Reshaping a nanobody interface on a DUF6129 domain

The target was a DUF6129 domain-containing protein from Rhodocyclales, and the sequence shown may be only one domain of it. The binder was a nanobody of 117 residues, numbered here straight along its chain. Every pose and every effect on binding described here was computed from modeled structures; none has been tested at the bench.

The target sequence was: MIEAALLAKVMGQVSSRPQIADDELVRHLRATFPGVHFSVCSDDDMPPKLPAAAGNDYCRLYYVDSGDHCLKLTTDAAAATGLVVALCDQDEP

The starting nanobody was: QVQLQESGGGLVQAGGSLRLSCKASGIILSNNLNTWYRQAPGKERELVALITTRDLTFTVDSVKGRFTISRDNVQNTVYLEMNNLKPEDTAVYYCNAYDGKRKLEYWGQGTQVTVSS

Folding the sequences together gives this model.
């Protein structure tokens, strides 16, 4: 279960650190929001036709369900156990 | 030259199984978003399942639990394993690869899946 208030807090953490390295951002988010799985990648790696759960100029957030086999994208906040933070590159397509 | 070649379609009875393959040449599938689409006659093409460059998967609700997408990076092939097939799964299935950094999209020619009752 990922609550909507968490989405806003995560986006705020990302937007306040626009030049942070990906691995440092992951460590920061995991420390700030314990118990939530985080992955960081480029927005270029995410499906353009799947709606993000939230977004701003700096990132889009996607729900993930870390089931017993693999990490799956989901659009269901109740099933979600984590977030992918897809960083928007400097060269917007 | 980039080519996506689907195979594994055919006629199957309801409740049966098929495994679709999409073999790529000219691109490395693991560097692309890989998506299976399907289109039934008279209907819009719809997303079925996808796998990202980071091995995240998504399947639409209508096939969740019945269809599984996977990728073999050594064979440069993406698969769609379809179980418990229903007549409403009848469609042409298309393999798609999307290079998000270059904004380039590649399509296969499609493979027919027909599920009889």
């Amino acid at each position: 279960m990922i609550e909507a208030a968490l989405l806003a807090k995560v986006m705020g953490q990302v937007s306040s650190r626009p030049q942070i390295a990906d691995d440092e951002l992951v460590r920061h988010l995991r420390a700030t929001f314990p118990g939530v799985h985080f992955s960081v990648c480029s927005d270029d790696d995410m499906p353009p036709k799947l709606p993000a759960a939230a977004g701003n100029d700096y990132c889009r957030l996607y729900y993930v369900d870390s089931g017993d086999h693999c990490l799956k994208l989901t659009t269901d906040a109740a099933a979600a156990t984590g977030l992918v933070v897809a960083l928007c590159d400097q060269d917007e397509p | 030259q980039v080519q996506l070649q689907e195979s594994g379609g055919g006629l199957v009875q309801a409740g049966g199984s098929l495994r679709l393959s999409c073999k790529a040449s000219g691109i490395i599938l693991s560097n692309n978003l890989n998506t299976w689409y399907r289109q039934a006659p008279g209907k819009e093409r719809e997303l079925v399942a996808l796998i990202t460059t980071r091995d995240l998967t998504f399947t639409v609700d209508s096939v969740k639990g019945r269809f599984t997408i996977s990728r073999d990076n050594v064979q440069n092939t993406v698969y769609l394993e379809m179980n418990n097939l229903k007549p409403e799964d009848t469609a042409v299935y298309y393999c798609n690869a999307y290079d998000g950094k270059r904004k380039l999209e590649y399509w296969g020619q499609g493979t027919q899946v027909t599920v009889s009752s």

In its modeled pose, the starting design leaned mostly on CDR2. Binder L56 lay against target M46, L71, L73 and V84, and F58 covered target L50 and L73. T57 joined L73 through a backbone-to-backbone hydrogen bond. Binder L33, in CDR1, and L50, in CDR2, both rested on target P47. Nearby, T53 hydrogen-bonded to D45, while R54 reached the backbone of V40 and touched C41. From CDR3, Y98 met P48, and K101 and K103 formed salt bridges with D44. Framework residue Y37 added a hydrogen bond to K49. The target thus offered a greasy strip beside an acidic patch. Each variant below was compared with the best design so far, which I will call the template.

The first variant was L33M/L50Y, and it was predicted to lose a great deal of affinity for the target. Both leucines had rested on target P47. With methionine and tyrosine in their places, the model offered no placement that could be trusted. Tyrosine's larger, more polar side chain may have suited that spot poorly, but the two mutations were not separated. The template stayed as it was.

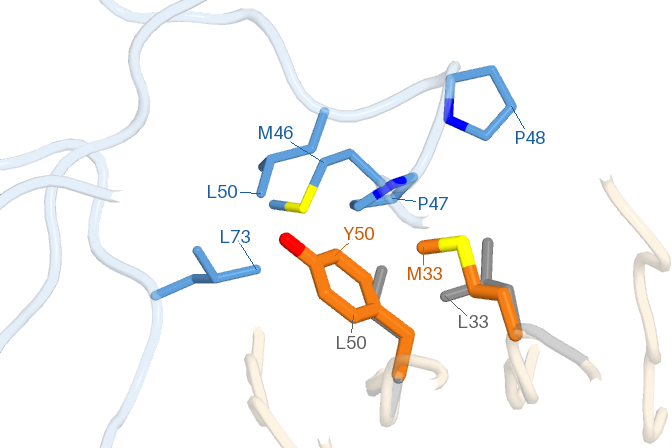
L33M and L50Y near target M46, P47, P48, L50 and L73, with the variant laid onto the earlier design's pose; old side chains are gray, new ones orange and target residues blue. Throughout, dashed lines are the polar contacts of just the one model drawn; the text goes by what most predictions agree on, which may be fewer bonds.

For binding to the target, F58L was predicted to be inconsequential. F58 had covered target L50 and L73. In a shifted pose, L58 instead reached M46, L71, L73 and V84, while neighboring L56 gave up M46 and L71. L33 and T52 picked up contacts around D45, but R54 let go of C41. One nonpolar side chain had probably taken over work from another, with little net change. The template was kept.

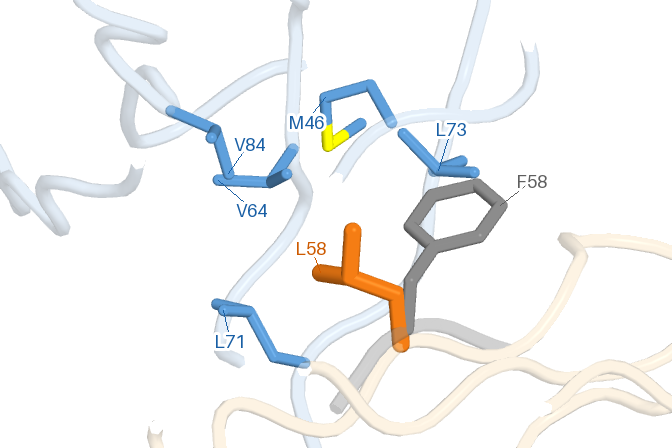
F58L near target M46, V64, L71, L73 and V84, with the old binder laid onto the new pose.

Introduced into the template, L33E/R54K/F58D/K101E was predicted to produce a large loss in binding to the target. L33 had sat on P47, R54 had bonded to the backbone of V40, F58 had covered L50 and L73, and K101 had paired with D44. None of the replacements could be placed reliably. Three new acids facing a target surface that includes D44 and D45 probably brought repulsion, though the share of each mutation is unknown. The template did not change.

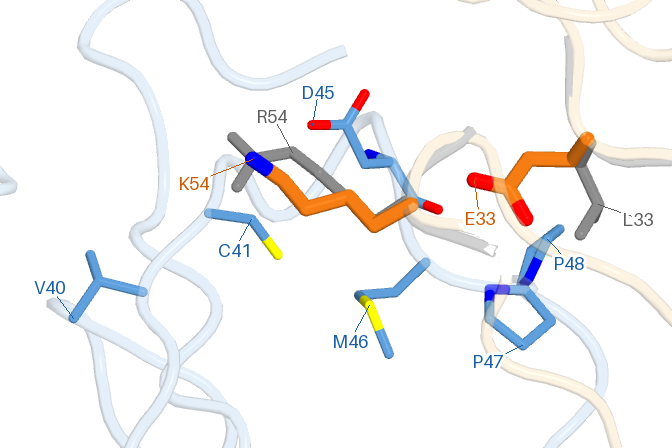
L33E and R54K near target V40, C41, D45, M46, P47 and P48, with the variant laid onto the earlier design's pose.

The Y98W variant was predicted to lose affinity for the target. This was a single mutation in CDR3, where Y98 had rested against P48. W98 kept only a glancing contact with that proline. Both side chains are aromatic, so aromaticity alone was evidently not enough; the larger ring system may simply have fitted less well. Y98 remained in the template.

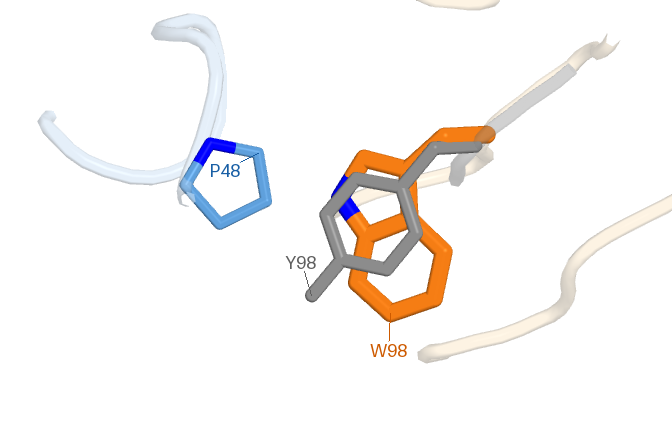
Y98W near target P48.

For binding to the target, T52S/T53D/T57K/Y98D was predicted to be very harmful. T53 had hydrogen-bonded to D45, T57 had held L73 through its backbone, Y98 had touched P48, and T52 had made only light contacts. The model could not settle on a pose for the variant. An aspartate at 53 would have put like charge near D45, a plausible part of the problem among four simultaneous changes. The template was retained.

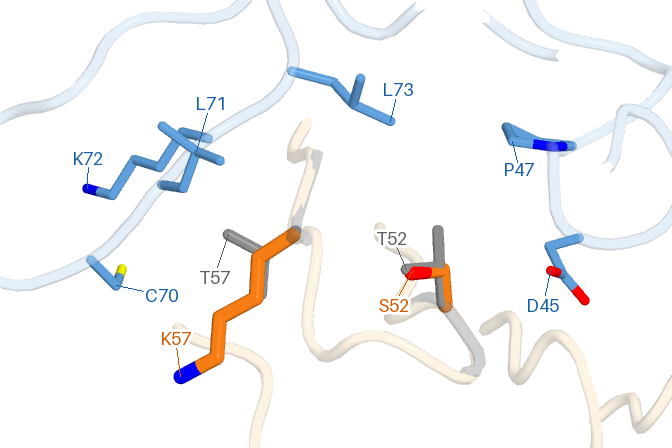
T52S and T57K near target D45, P47, C70, L71, K72 and L73, with the variant laid onto the earlier design's pose.

Introduced into the template, F58W was predicted to produce a gain in binding to the target. W58 stayed on the same two target residues, L50 and L73, and binder L50 now also touched target L50. As a single mutation, it can be credited with the change. Tryptophan's larger aromatic surface probably covered this nonpolar patch more fully. F58W was carried forward into a new template.

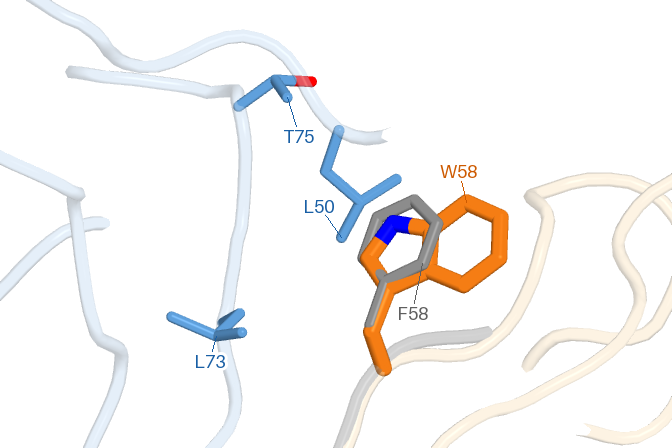
F58W near target L50, L73 and T75.

The L50W variant was predicted to lose much of its affinity for the target. In the template, binder L50 touched target P47 and L50. Tryptophan there left the model without a dependable pose. With nothing else altered, the likeliest reading is that this arrangement had no room for so large a side chain. Leucine stayed at 50.

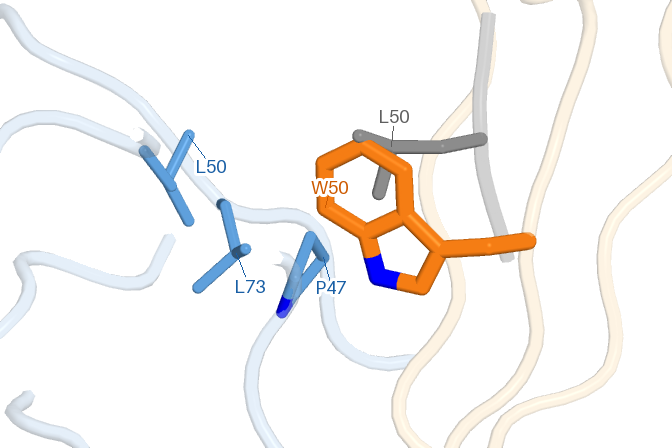
L50W near target P47, L50 and L73.

For binding to the target, L50W/T57L was predicted to be very harmful. Here the same tryptophan was joined by a leucine at 57, where the threonine had bonded to L73 through its backbone. Again no credible pose emerged. Since L50W alone had already brought a large loss, it may account for this one too, and the result says little about T57L. The template was unchanged.

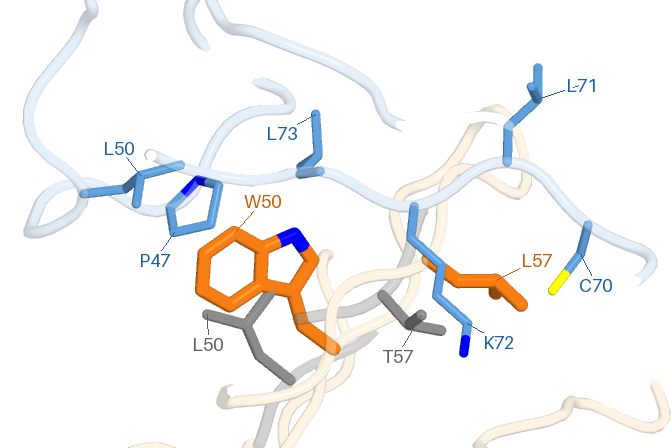
L50W and T57L near target P47, L50, C70, L71, K72 and L73.

Introduced into the template, L33S/L56I/T57L/Y98R was predicted to produce a gain in binding to the target. The pose shifted. S33 gave up packing on P47 for a side-chain hydrogen bond to the backbone of D45, and R98 moved from P48 to P47. I56 lay along L71, K72 and L73, while L57 bonded backbone to backbone with both L71 and L73. The backbone of G100 also bonded to D45, and binder T35 and L47 reached P47. In exchange, R54 left C41 and K101 stopped packing on D44. The added polar contacts near D45 may have helped, but the four mutations cannot be ranked. All four entered the new template.

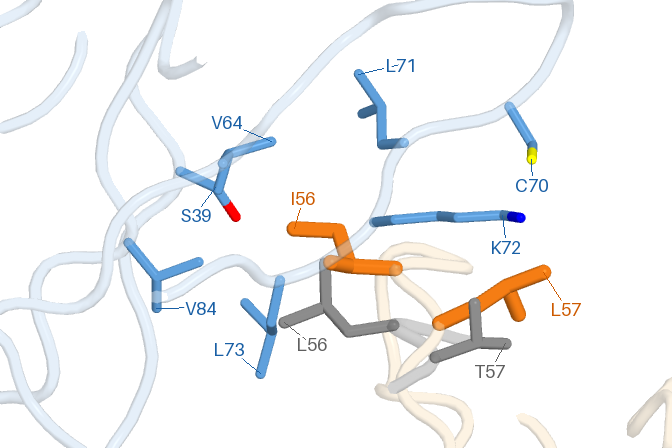
L56I and T57L near target S39, V64, C70, L71, K72, L73 and V84.

The S33P/I56L/W58F/R98Y variant was predicted to lose much of its affinity for the target. Three of these mutations restored residues from the starting design. P33 packed on D45, M46 and P47 but lost serine's hydrogen bond. L56 kept L71 and L73, F58 kept L50 and L73 and added T75, and Y98 returned to P48. K101 regained its salt bridge with D44, while T35 and L47 left P47 and L57 lost its bond to L71. Losing the hydroxyl at 33 and the positive charge at 98 may have mattered, though many contacts survived and do not fully explain so large a drop. The template stood.

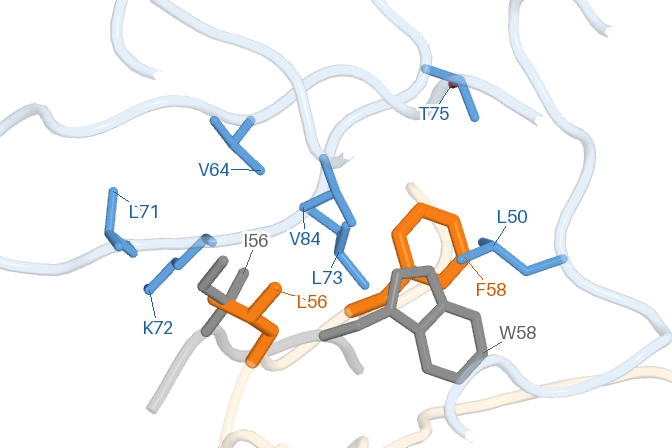
I56L and W58F near target L50, V64, L71, K72, L73, T75 and V84.

For binding to the target, I56N/L57N was predicted to be very harmful. I56 had packed on L71, K72 and L73, and L57 had bonded to L71 and L73 through its backbone. In a shifted pose, N56 only brushed V40 and C41, and N57 only brushed L71. W58 also lost target L50, despite new contacts from T52 and T53 to D45. Polar amides were probably poor partners for this nonpolar strip. Neither asparagine was kept.

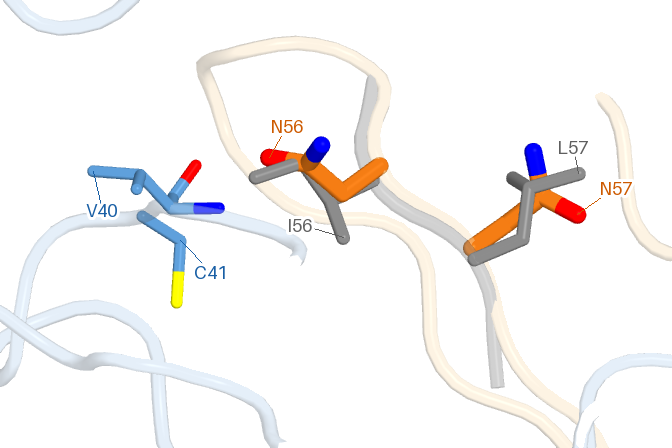
I56N and L57N near target V40 and C41, with the old binder laid onto the new pose.

Introduced into the template, D55L/W58V/R98N/K103Q was predicted to produce a large loss in binding to the target. D55 had only grazed L71, but W58 had covered L50 and L73, R98 had packed on P47, and K103 had bridged to D44 and D89. The model found no reliable pose. Removing two positive charges beside an acidic patch likely hurt, as may have shrinking the tryptophan. The template was left alone.

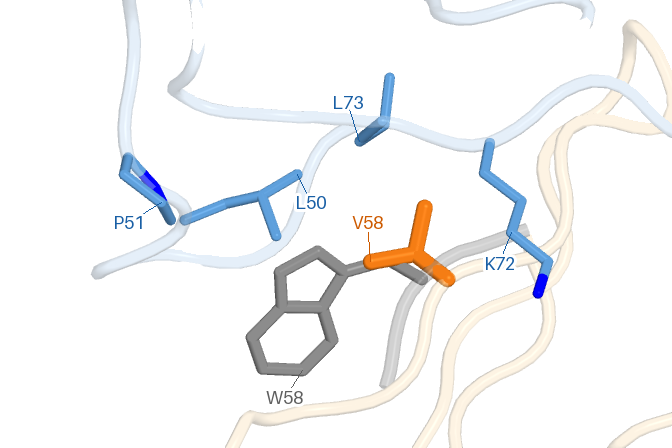
W58V near target L50, P51, K72 and L73, with the variant laid onto the earlier design's pose.

The L57I/G100L variant was predicted to lose much of its affinity for the target. Both positions had worked through their backbones, L57 with L71 and L73, and G100 with D45. After the change, neither residue had a trustworthy placement. The earlier contacts do not explain why, or which mutation was responsible; added bulk at glycine is one possibility. Both original residues stayed.

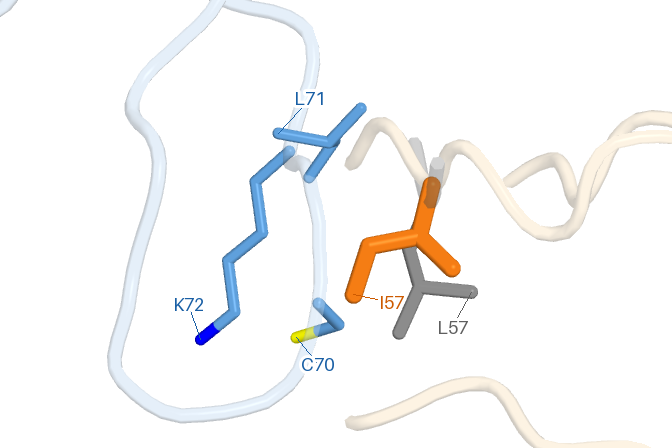
L57I near target C70, L71 and K72.

For binding to the target, L50F/I56Y/G100D/K103F was predicted to be very harmful. These positions had supplied packing on P47 and L50, packing along L71 to L73, a backbone bond to D45, and salt bridges to D44 and D89. No convincing pose remained. Adding an acid at 100 while removing a positive charge at 103 probably worked against the target's aspartates. The template held.

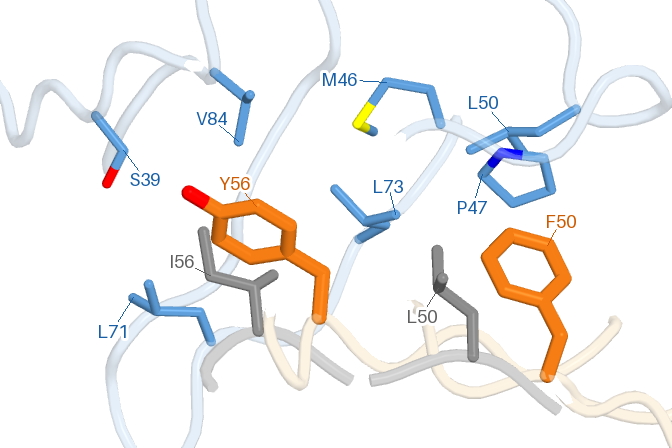
L50F and I56Y near target S39, M46, P47, L50, L71, L73 and V84.

Introduced into the template, R54K/I56R/R98P/K103I was predicted to produce a large loss in binding to the target. R54 had only grazed S39 and V40 by then, whereas I56 lay on the nonpolar strip, R98 on P47, and K103 between D44 and D89. The variant could not be docked with any certainty. It placed a charge where a greasy side chain had been and removed charge near the acids, a likely mismatch on both counts. None of the four was adopted.

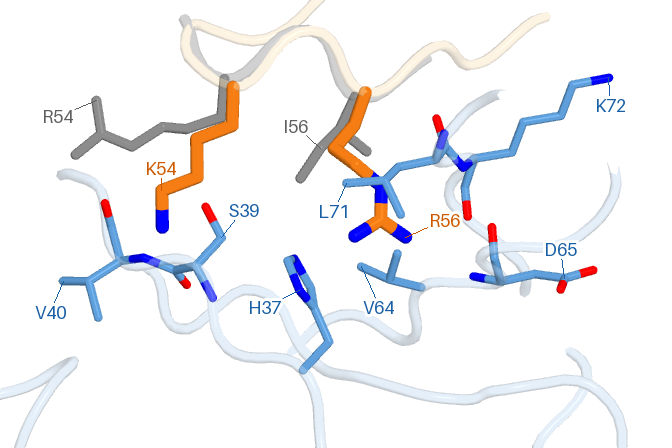
R54K and I56R near target H37, S39, V40, V64, D65, L71 and K72, with the variant laid onto the earlier design's pose.

The N32F/L50W variant was predicted to gain affinity for the target. Residue 32 had no lasting contact with the target before or after. W50, however, now packed on D45, M46, P47 and P48 and hydrogen-bonded through its side chain to the backbone of D45. The pose shifted: S33 bonded to D45 itself rather than its backbone, T52 gained D45 and M46, and T35 and L47 withdrew from P47. Tryptophan's broad, partly polar side chain probably suited this altered setting, although N32F came with it and its share is unknown. Both mutations were carried forward.

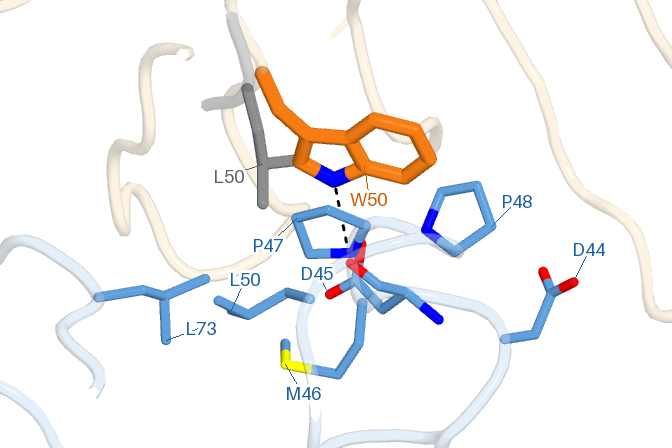
L50W near target D44, D45, M46, P47, P48, L50 and L73.

That template was the overall best, predicted to bind far better than the starting design: QVQLQESGGGLVQAGGSLRLSCKASGIILSNFSNTWYRQAPGKERELVAWITTRDILWTVDSVKGRFTISRDNVQNTVYLEMNNLKPEDTAVYYCNARDGKRKLEYWGQGTQVTVSS

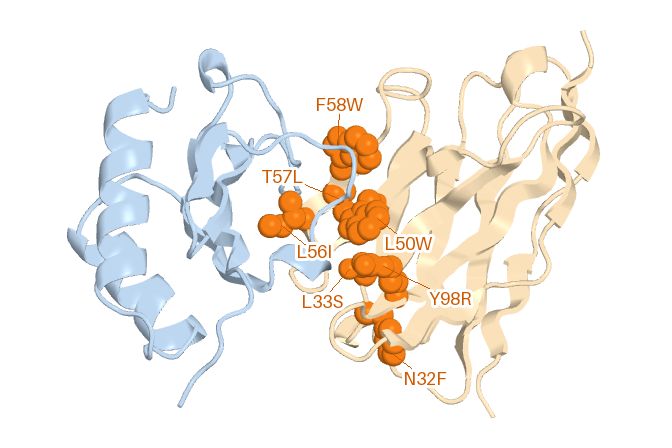
The whole final complex, with the target pale blue, the binder pale orange, and the side chains that differ from the start shown as orange spheres.

What, then, did this target seem to want? The predictions favored a nonpolar CDR2 edge along L71 and L73, with isoleucine at 56, leucine at 57 and tryptophan at 58. Asparagines at 56 and 57 fared badly together, as did groups containing tyrosine or arginine at 56. The best-isolated lesson was at 58, where tryptophan beat phenylalanine and leucine merely matched it.

Around D45 to P48, the final model favored serine at 33, tryptophan at 50, and threonines at 52 and 53. Position 50 carries a warning: tryptophan failed in the earlier pose and succeeded only after other residues had changed, alongside N32F. A large side chain should be judged in its setting.

Near D44 and D89, the predictions favored positive charge. In the final model, R98 paired with D44 and K101 with D89, while R54 paired with D22 and held the backbone of V40. G100 bonded to D44 through its backbone, so glycine looks worth keeping. Added acids appeared only in losing groups, and are best avoided here; the binder's own D99, close to D44, remains a possible weak point. Because many mutations were made together, these are preferences to test, not settled rules.